User: The target is bacterial 2-C-methyl-D-erythritol 4-phosphate cytidylyltransferase.

Target sequence: MNKVSAIILAAGSGSRFGEIKQFKELNGNPIWVYSINTFILSECVDELILVVPNYSLETLKKSQIFISLNKEDNIKLVSGGESRKDSVINGLKSVKEANDIVCIHDAARPFIKTSYIKYSIDACSEFDGAIIAIPAVDTVKKADNQLIKNTIDRESLWMAQTPQTFKKDKLLYAIKNFSHLNITDESILMEEANFKIKLIEGDQSNFKITNAIDWELAKVIVKGE

Starting minibinder: GFRRFRRAVARTRRRYEPDPEVRLTADMIGSVLGPEADEEPGELDDLFDRIRRYVRRQARTARPRTRRLLRALLRDLDRLQAEWRAEAA

Computed backbone of the complex, before any changes:
């Protein structure tokens, strides 16, 4: 049986969930709590690594919410870096040596389903990794300086989500050999290394909270409407 | 789909809202059960089992009042699963 570490990214740049005004709660809980809980209830992971801004690390360690969630001592707190890639690397450094699979998830996607976590991990028995994604639904235009060049056939296009789950040794290899690339997700590195990455169809409810509209939708979802 | 079940989940969460020691657990359960209501029947039964295991673990080390509330939540989970099965039929 493969051992799995989840890396939950909650260290994004400071305009979102900072100390006072940006420390928003969704129905009384910080949004990262929902992701942590879903991973716990999935029973698919042997450890959780929560990557947070460095300035919040000591306060969070002592908080009642973290202590309550970490009763089984299976959640590590790790300081994030300046970029998503740096935060992932910091999380990877904390992964148990014996764990072969890493599952990377944005804390800002609080409504991930336990089944998608399981499917992404199970896919590593046949593939080098898997990502959750949804098919493109809008017409996709290629443009330069806002002048349309052409329409891209969306039939084979997918919008990436998280979790993104990989064999650990292959992700580390890809990071080592392609770290010079500007990336928006970790699967880009796996693609450059020619590893086989499976798409698993998710759904729109697994959206990333990035703006005020997303926040309002998240409030509706949590209240059960 | 599953409108009655989702409303039942919301009602169950609200029952524990005044109790900070149990509220986190009830909120987390609700946030998972609602979105997964339309999964395959075997998957949701497995989810209920995982949730019960989690709640039982929390109850083992809980203070007596909190343990009583967590046991009530376990009974609520039985009721929620029955309501889901009825609506799925």
């Amino acid at each position: 049986m493969n051992k799995v570490s989840a890396i939950i990214l909650a260290a994004g740049s400071g305009s979102r969930f900072g100390e006072i005004k940006q420390f928003k709660e969704l129905n009384g809980n910080p949004i990262w709590v929902y992701s942590i809980n879903t991973f716990i209830l999935s029973e698919c992971v042997d450890e959780l690594i929560l990557v947070v801004p460095n300035y919040s690390l000591e306060t969070l360690k002592k908080s009642q919410i973290f202590i309550s969630l970490n009763k089984e001592d299976n959640i590590k707190l790790v300081s994030g870096g300046e970029s998503r890639k740096d935060s992932v690397i910091n999380g990877l450094k904390s992964v148990k040596e014996a764990n072969d699979i890493v599952c990377i998830h944005d804390a800002a996607r609080p409504f991930i389903k336990t089944s998608y976590i399981k499917y992404s991990i199970d896919a590593c028995s046949e593939f080098d990794g898997a990502i959750i994604a949804i098919p493109a639904v809008d017409t996709v235009k290629k443009a330069d300086n806002q002048l349309i060049k052409n329409t891209i056939d969306r039939e084979s296009l997918w919008m990436a989500q998280t979790p993104q789950t990989f064999k650990k040794d292959k992700l580390l290899y890809a990071i080592k050999n392609f770290s010079h690339l500007n990336i928006t997700d970790e699967s880009i590195l796996m693609e450059e290394a020619n590893f086989k990455i499976k798409l698993i169809e998710g759904d729109q409810s697994n959206f990333k909270i990035t703006n005020a509209i997303d926040w309002e939708l998240a409030k509706v979802i949590v209240k059960g409407e | 789909g599953f409108r009655r079940f989702r409303r039942a989940v919301a009602r169950t969460r609200r029952r524990y809202e005044p109790d900070p020691e149990v509220r986190l657990t009830a909120d987390m359960i609700g946030s998972v059960l609602g979105p997964e209501a339309d999964e395959e029947p075997g998957e949701l039964d497995d989810l209920f089992d995982r949730i019960r295991r989690y709640v039982r673990r929390q109850a083992r080390t809980a203070r007596p009042r909190t343990r009583r509330l967590l046991r009530a939540l376990l009974r609520d989970l039985d009721r929620l699963q029955a309501e889901w099965r009825a609506e799925a039929a």

All structures and binding outcomes here are computed, not measured.

The first trial is D27E+R50V+R57Y. Binder D27 hydrogen-bonds to target N29, R50 to target T114 and the L41 backbone, and R57 forms a salt bridge with target E72. What happens?

Model: The predicted effect is strongly negative, and no reliable pose emerges. Valine cannot make arginine's side-chain hydrogen bonds, which may contribute, but the mutations are not separated.

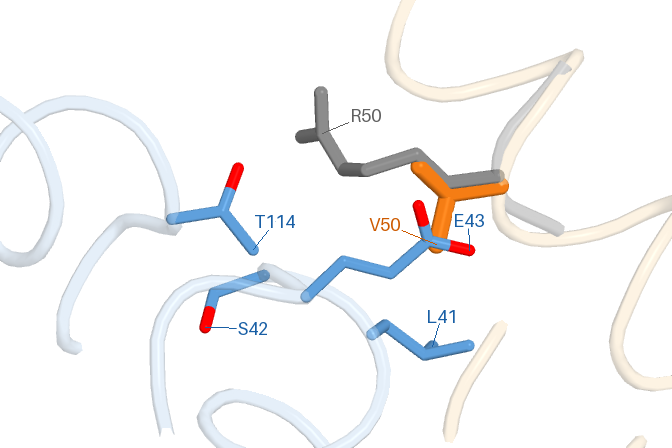
R50V laid onto the parent's pose near target L41, S42, E43 and T114, with the old side chain gray, the new one orange and target residues blue. These views use one predicted model apiece and draw its polar contacts as dashes; the text goes by what most predictions agree on, which may be fewer bonds.

User: What about L47I+I51F+R57S? L47 grazes target T114, I51 rests against target L41, and R57 pairs with target E72.

Model: This is a far poorer predicted binder, with no dependable placement. Crowding by phenylalanine or loss of the salt bridge could be responsible.

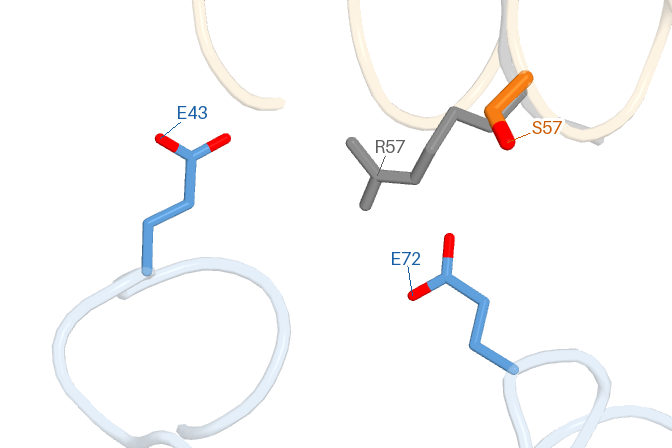
R57S laid onto the parent's pose near target E43 and E72.

User: Next is G30F+S31H+E39D. G30 has no stable contact, S31 touches target Y34, and E39 pairs with target K113.

Model: It is more likely to bind, by the model, and becomes the parent sequence. H31 lies against target Y34 and F111 and hydrogen-bonds to the P110 backbone. F30 and D39 make no lasting contact, and the K113 salt bridges disappear. Histidine's reach into an aromatic patch may explain the gain, though it is not isolated.

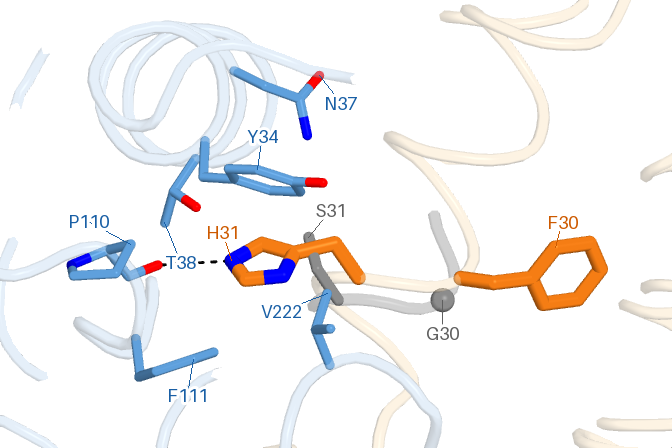
S31H and G30F with target Y34, P110, F111 and nearby residues.

User: And M28F? M28 nestles against target V33, Y34 and N37.

Model: It is predicted to be deleterious. F28 reaches target L69 but loses Y34, while binder L24 loses L69. A rigid ring probably fits less well than flexible methionine.

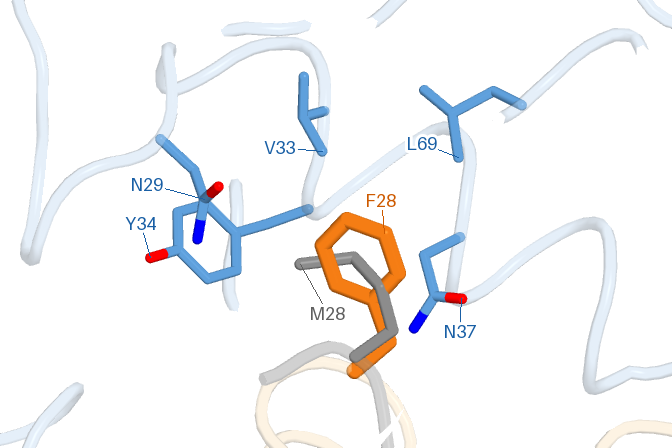
M28F with target V33, Y34, N37 and L69.

User: How does A37S+I51F+Y54V fare? A37 has no regular contact, I51 now only brushes target L41, and Y54 covers target I40 and L41.

Model: It is much less likely to bind, by the model, and its pose is uncertain. Valine may be too small to cover that hydrophobic patch, but the other mutations could also matter.

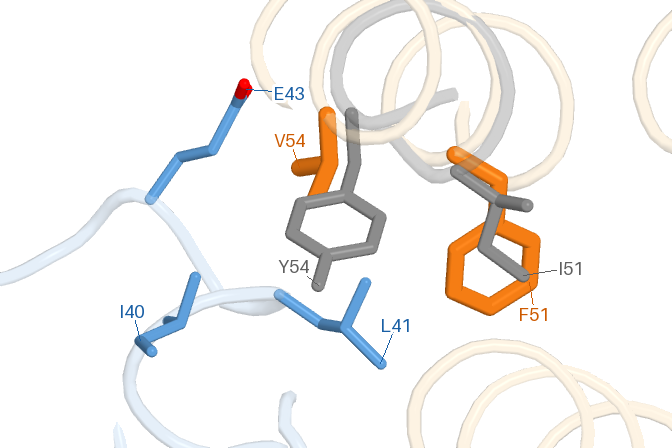
Y54V and I51F with target I40, L41 and E43.

User: What does R50Q do? Besides bonding to target L41 and T114, R50 leans on target S42 and E43.

Model: The predicted effect is strongly negative, leaving no trustworthy pose. Glutamine is shorter and uncharged, so the site probably needs arginine's reach and hydrogen-bond donors beside acidic E43.

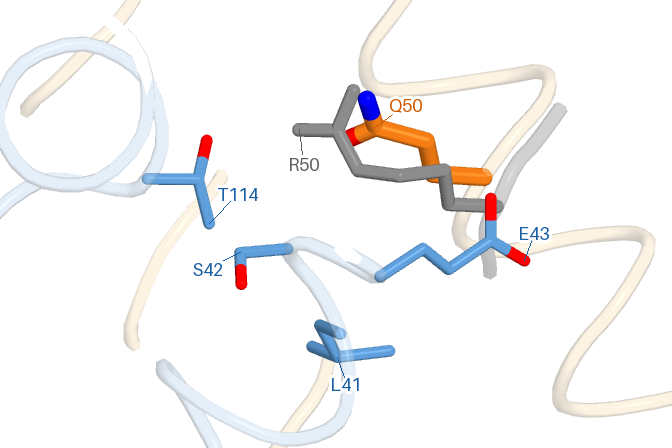
R50Q with target L41, S42, E43 and T114.

User: Consider D38N+E43D+R53K. D38 now has no stable contact, binder E43 hydrogen-bonds to target Y119, and R53 pairs with the target's E43.

Model: The result is a poorer predicted binder. K53 keeps the salt bridge and N38 stays free, but D43 loses Y119, and binder D39 now sits near target D203. The lost bond or that like-charge repulsion may be the cost.

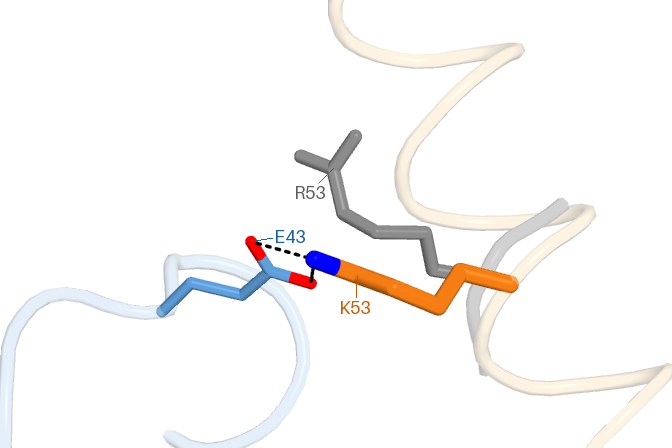
R53K with target E43.

User: And L24I? L24 contacts target I65 and L69.

Model: This is less likely to bind, by the model. I24 retains only I65, although binder I51 regains target L41. Isoleucine branches nearer the backbone, which may suit this helical position less well.

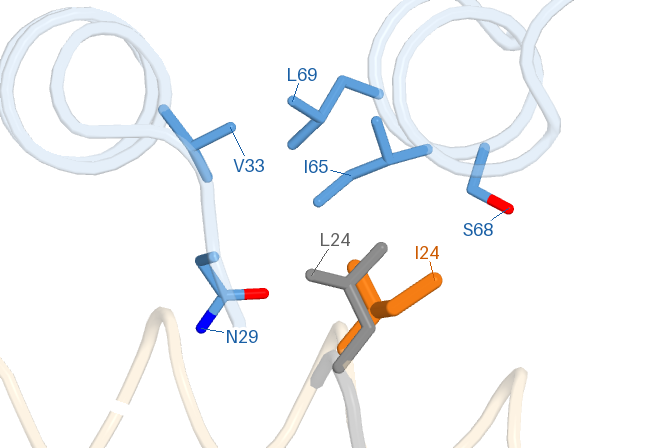
L24I with target I65, L69 and nearby residues.

User: What about H31F+L47T+R57E? H31 meets target Y34, F111 and the P110 backbone, L47 skims target T114, and R57 pairs with target E72.

Model: The combination is predicted to be deleterious. F31 spreads onto target P110 and V222 but cannot make histidine's hydrogen bond, T47 changes little, and E57 faces E72's like charge. Either the missing bond or the repulsion could explain it.

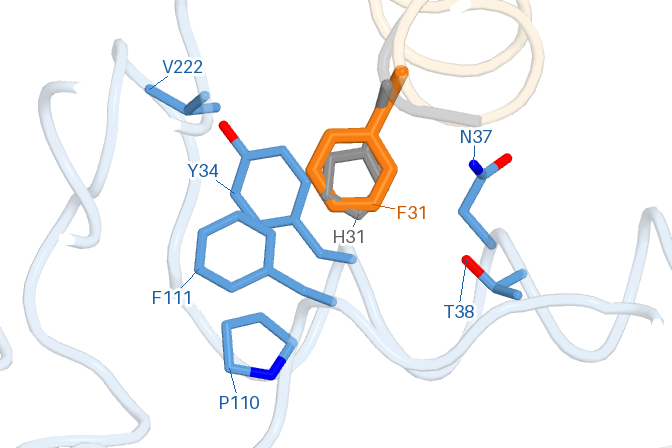
H31F with target Y34, P110, F111 and V222.

User: Next is D27Q. D27 hydrogen-bonds to target N29.

Model: It is a better predicted binder and becomes the parent sequence. Q27 keeps N29 and adds a hydrogen bond to the target's N27 backbone, plausibly because its longer amide can donate as well as accept. The gain comes despite binder L24 losing L69, binder E43 losing its Y119 bond, and R57 losing its salt bridge.

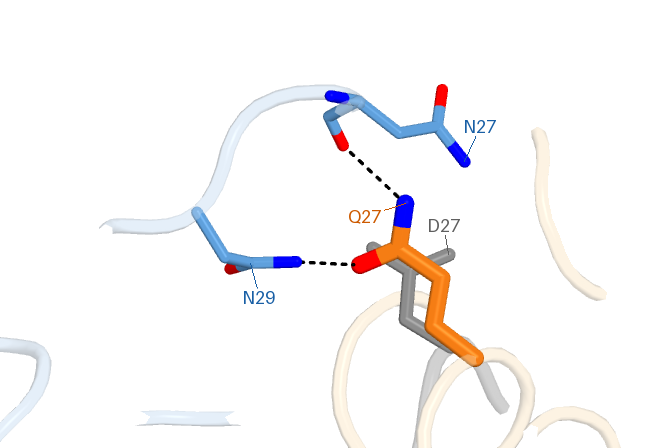
D27Q with target N27 and N29.

User: How about R50K? R50 still links the target's L41 backbone to T114, beside E43.

Model: The predicted effect is negative. K50 bonds to the target's S42 backbone instead. Positive charge alone seems insufficient, as lysine's single amine does not reproduce the bridge made by arginine's broad guanidinium group.

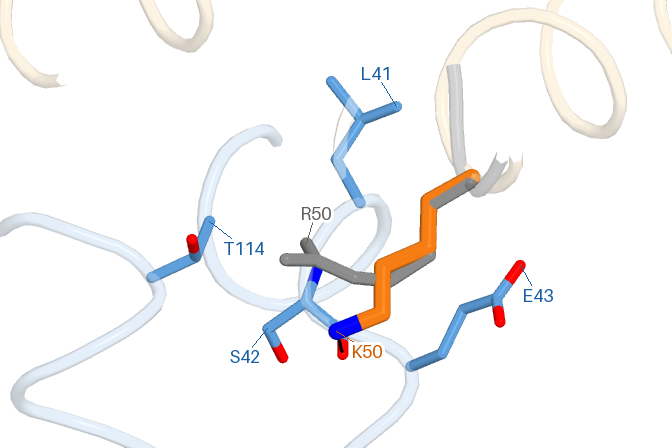
R50K with target L41, S42, E43 and T114.

User: And M28I? M28 touches target V33, Y34 and N37, and its backbone hydrogen-bonds to N37.

Model: By the model, it is less likely to bind. I28 merely rests on N37, although binder E43 regains its bond to target Y119. Together with M28F, this suggests the site prefers a long, unbranched side chain.

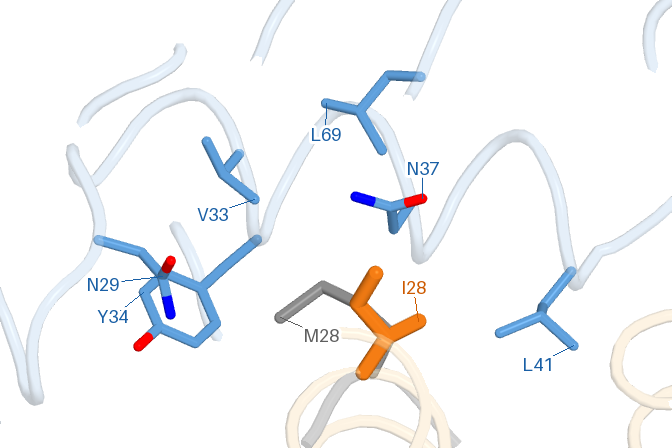
M28I with target V33, Y34 and N37.

User: What does H31Y do? H31 sits against target Y34 and F111, bonded to the P110 backbone.

Model: It is predicted to be deleterious. Y31 keeps those contacts, touches target V222 and bonds to the F111 backbone too, so the contacts do not explain the result. Histidine's smaller ring may simply fit better.

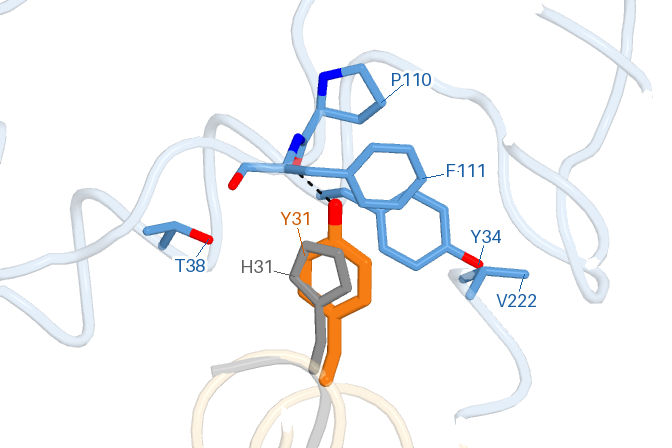
H31Y with target Y34, P110, F111 and V222.

User: Consider E17P. E17, in the binder's first helix, has no persistent target contact.

Model: This is a far poorer predicted binder. P17 makes no steady contact either, while binder R13 gains target E225 and binder E21 pairs with target K71. Proline lacks a backbone amide hydrogen and may distort the helix, shifting its neighbors.

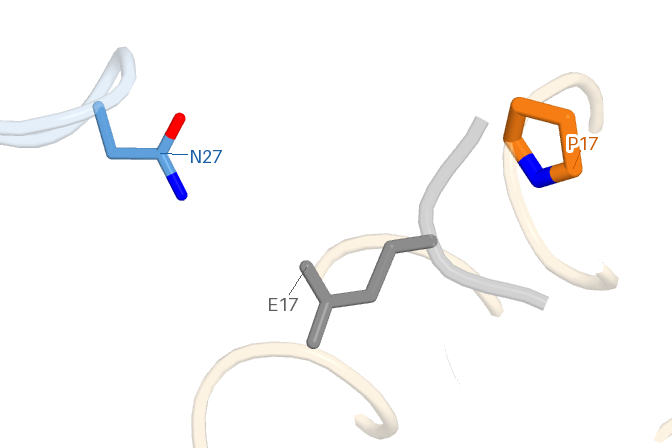
E17P with target N27.

User: What about R13L+E36F+Y54L? R13 bonds to the target's V222 and K223 backbone, E36 to target T114, and Y54 covers target I40 and L41.

Model: The predicted effect is strongly negative. L13 loses contact, F36 lies against target K113 and S115 without hydrogen bonds, and L54 keeps only L41. Binder F30 now touches target V222 through G224, but that added packing apparently cannot offset the combined losses.

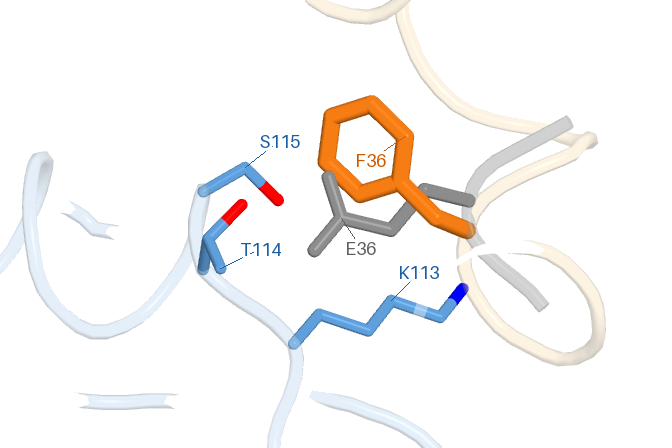
E36F with target K113, T114 and S115.

User: And Q27H+R50K+I51F? Q27 bonds to target N27 and N29, R50 to target L41 and T114, and I51 grazes L41.

Model: It is much less likely to bind, by the model. H27 keeps the N29 bond but only rests on target N27 and Y34. K50 again shifts to target S42, F51 presses on L41, and binder M28 loses V33 and Y34. R50K is unfavorable alone, and the other mutations probably deepen the loss.

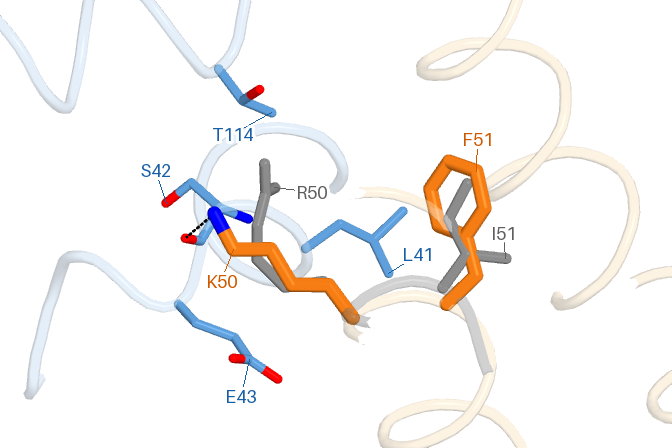
R50K and I51F with target L41, S42, E43 and T114.

User: Which design is best overall, and what does this target want?

Model: The best carries D27Q+G30F+S31H+E39D and is a far better predicted binder than the start, with a confidently modelled interface.

Final sequence: GFRRFRRAVARTRRRYEPDPEVRLTAQMIFHVLGPEADDEPGELDDLFDRIRRYVRRQARTARPRTRRLLRALLRDLDRLQAEWRAEAA

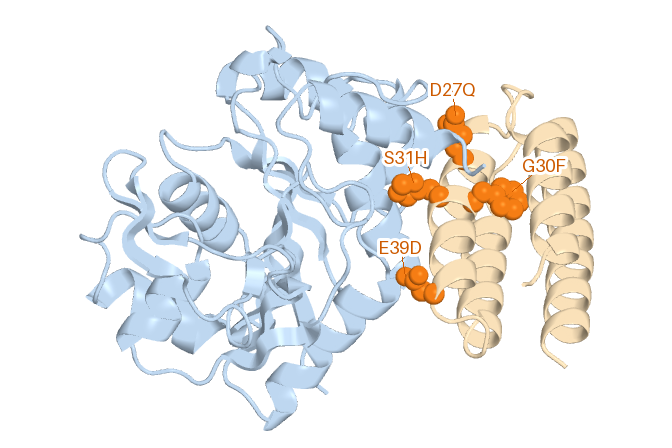
The final complex, with the target pale blue, the binder pale orange and the mutated side chains as orange spheres.

In the binder's second helix, the predictions favor leucine at 24 against target I65, glutamine at 27 bonding to N27 and N29, flexible methionine at 28 against V33, Y34 and N37, and histidine at 31 beside Y34, P110 and F111. In the third helix, they favor arginine at 50, bridging target L41 and T114.

Other binder contacts are less directly tested: R13 bonds to the target's V222 and K223 backbone, V32 rests on T38 and L41, E36 bonds to T114, R53 pairs with E43, and Y54 covers I40 and L41.

The predictions argue against replacing R50, isoleucine at 24 or 28, phenylalanine at 28, larger rings at 31 and proline at 17. Overall, they favor side chains that fit closely and hydrogen-bond to exposed target backbone over added hydrophobic bulk.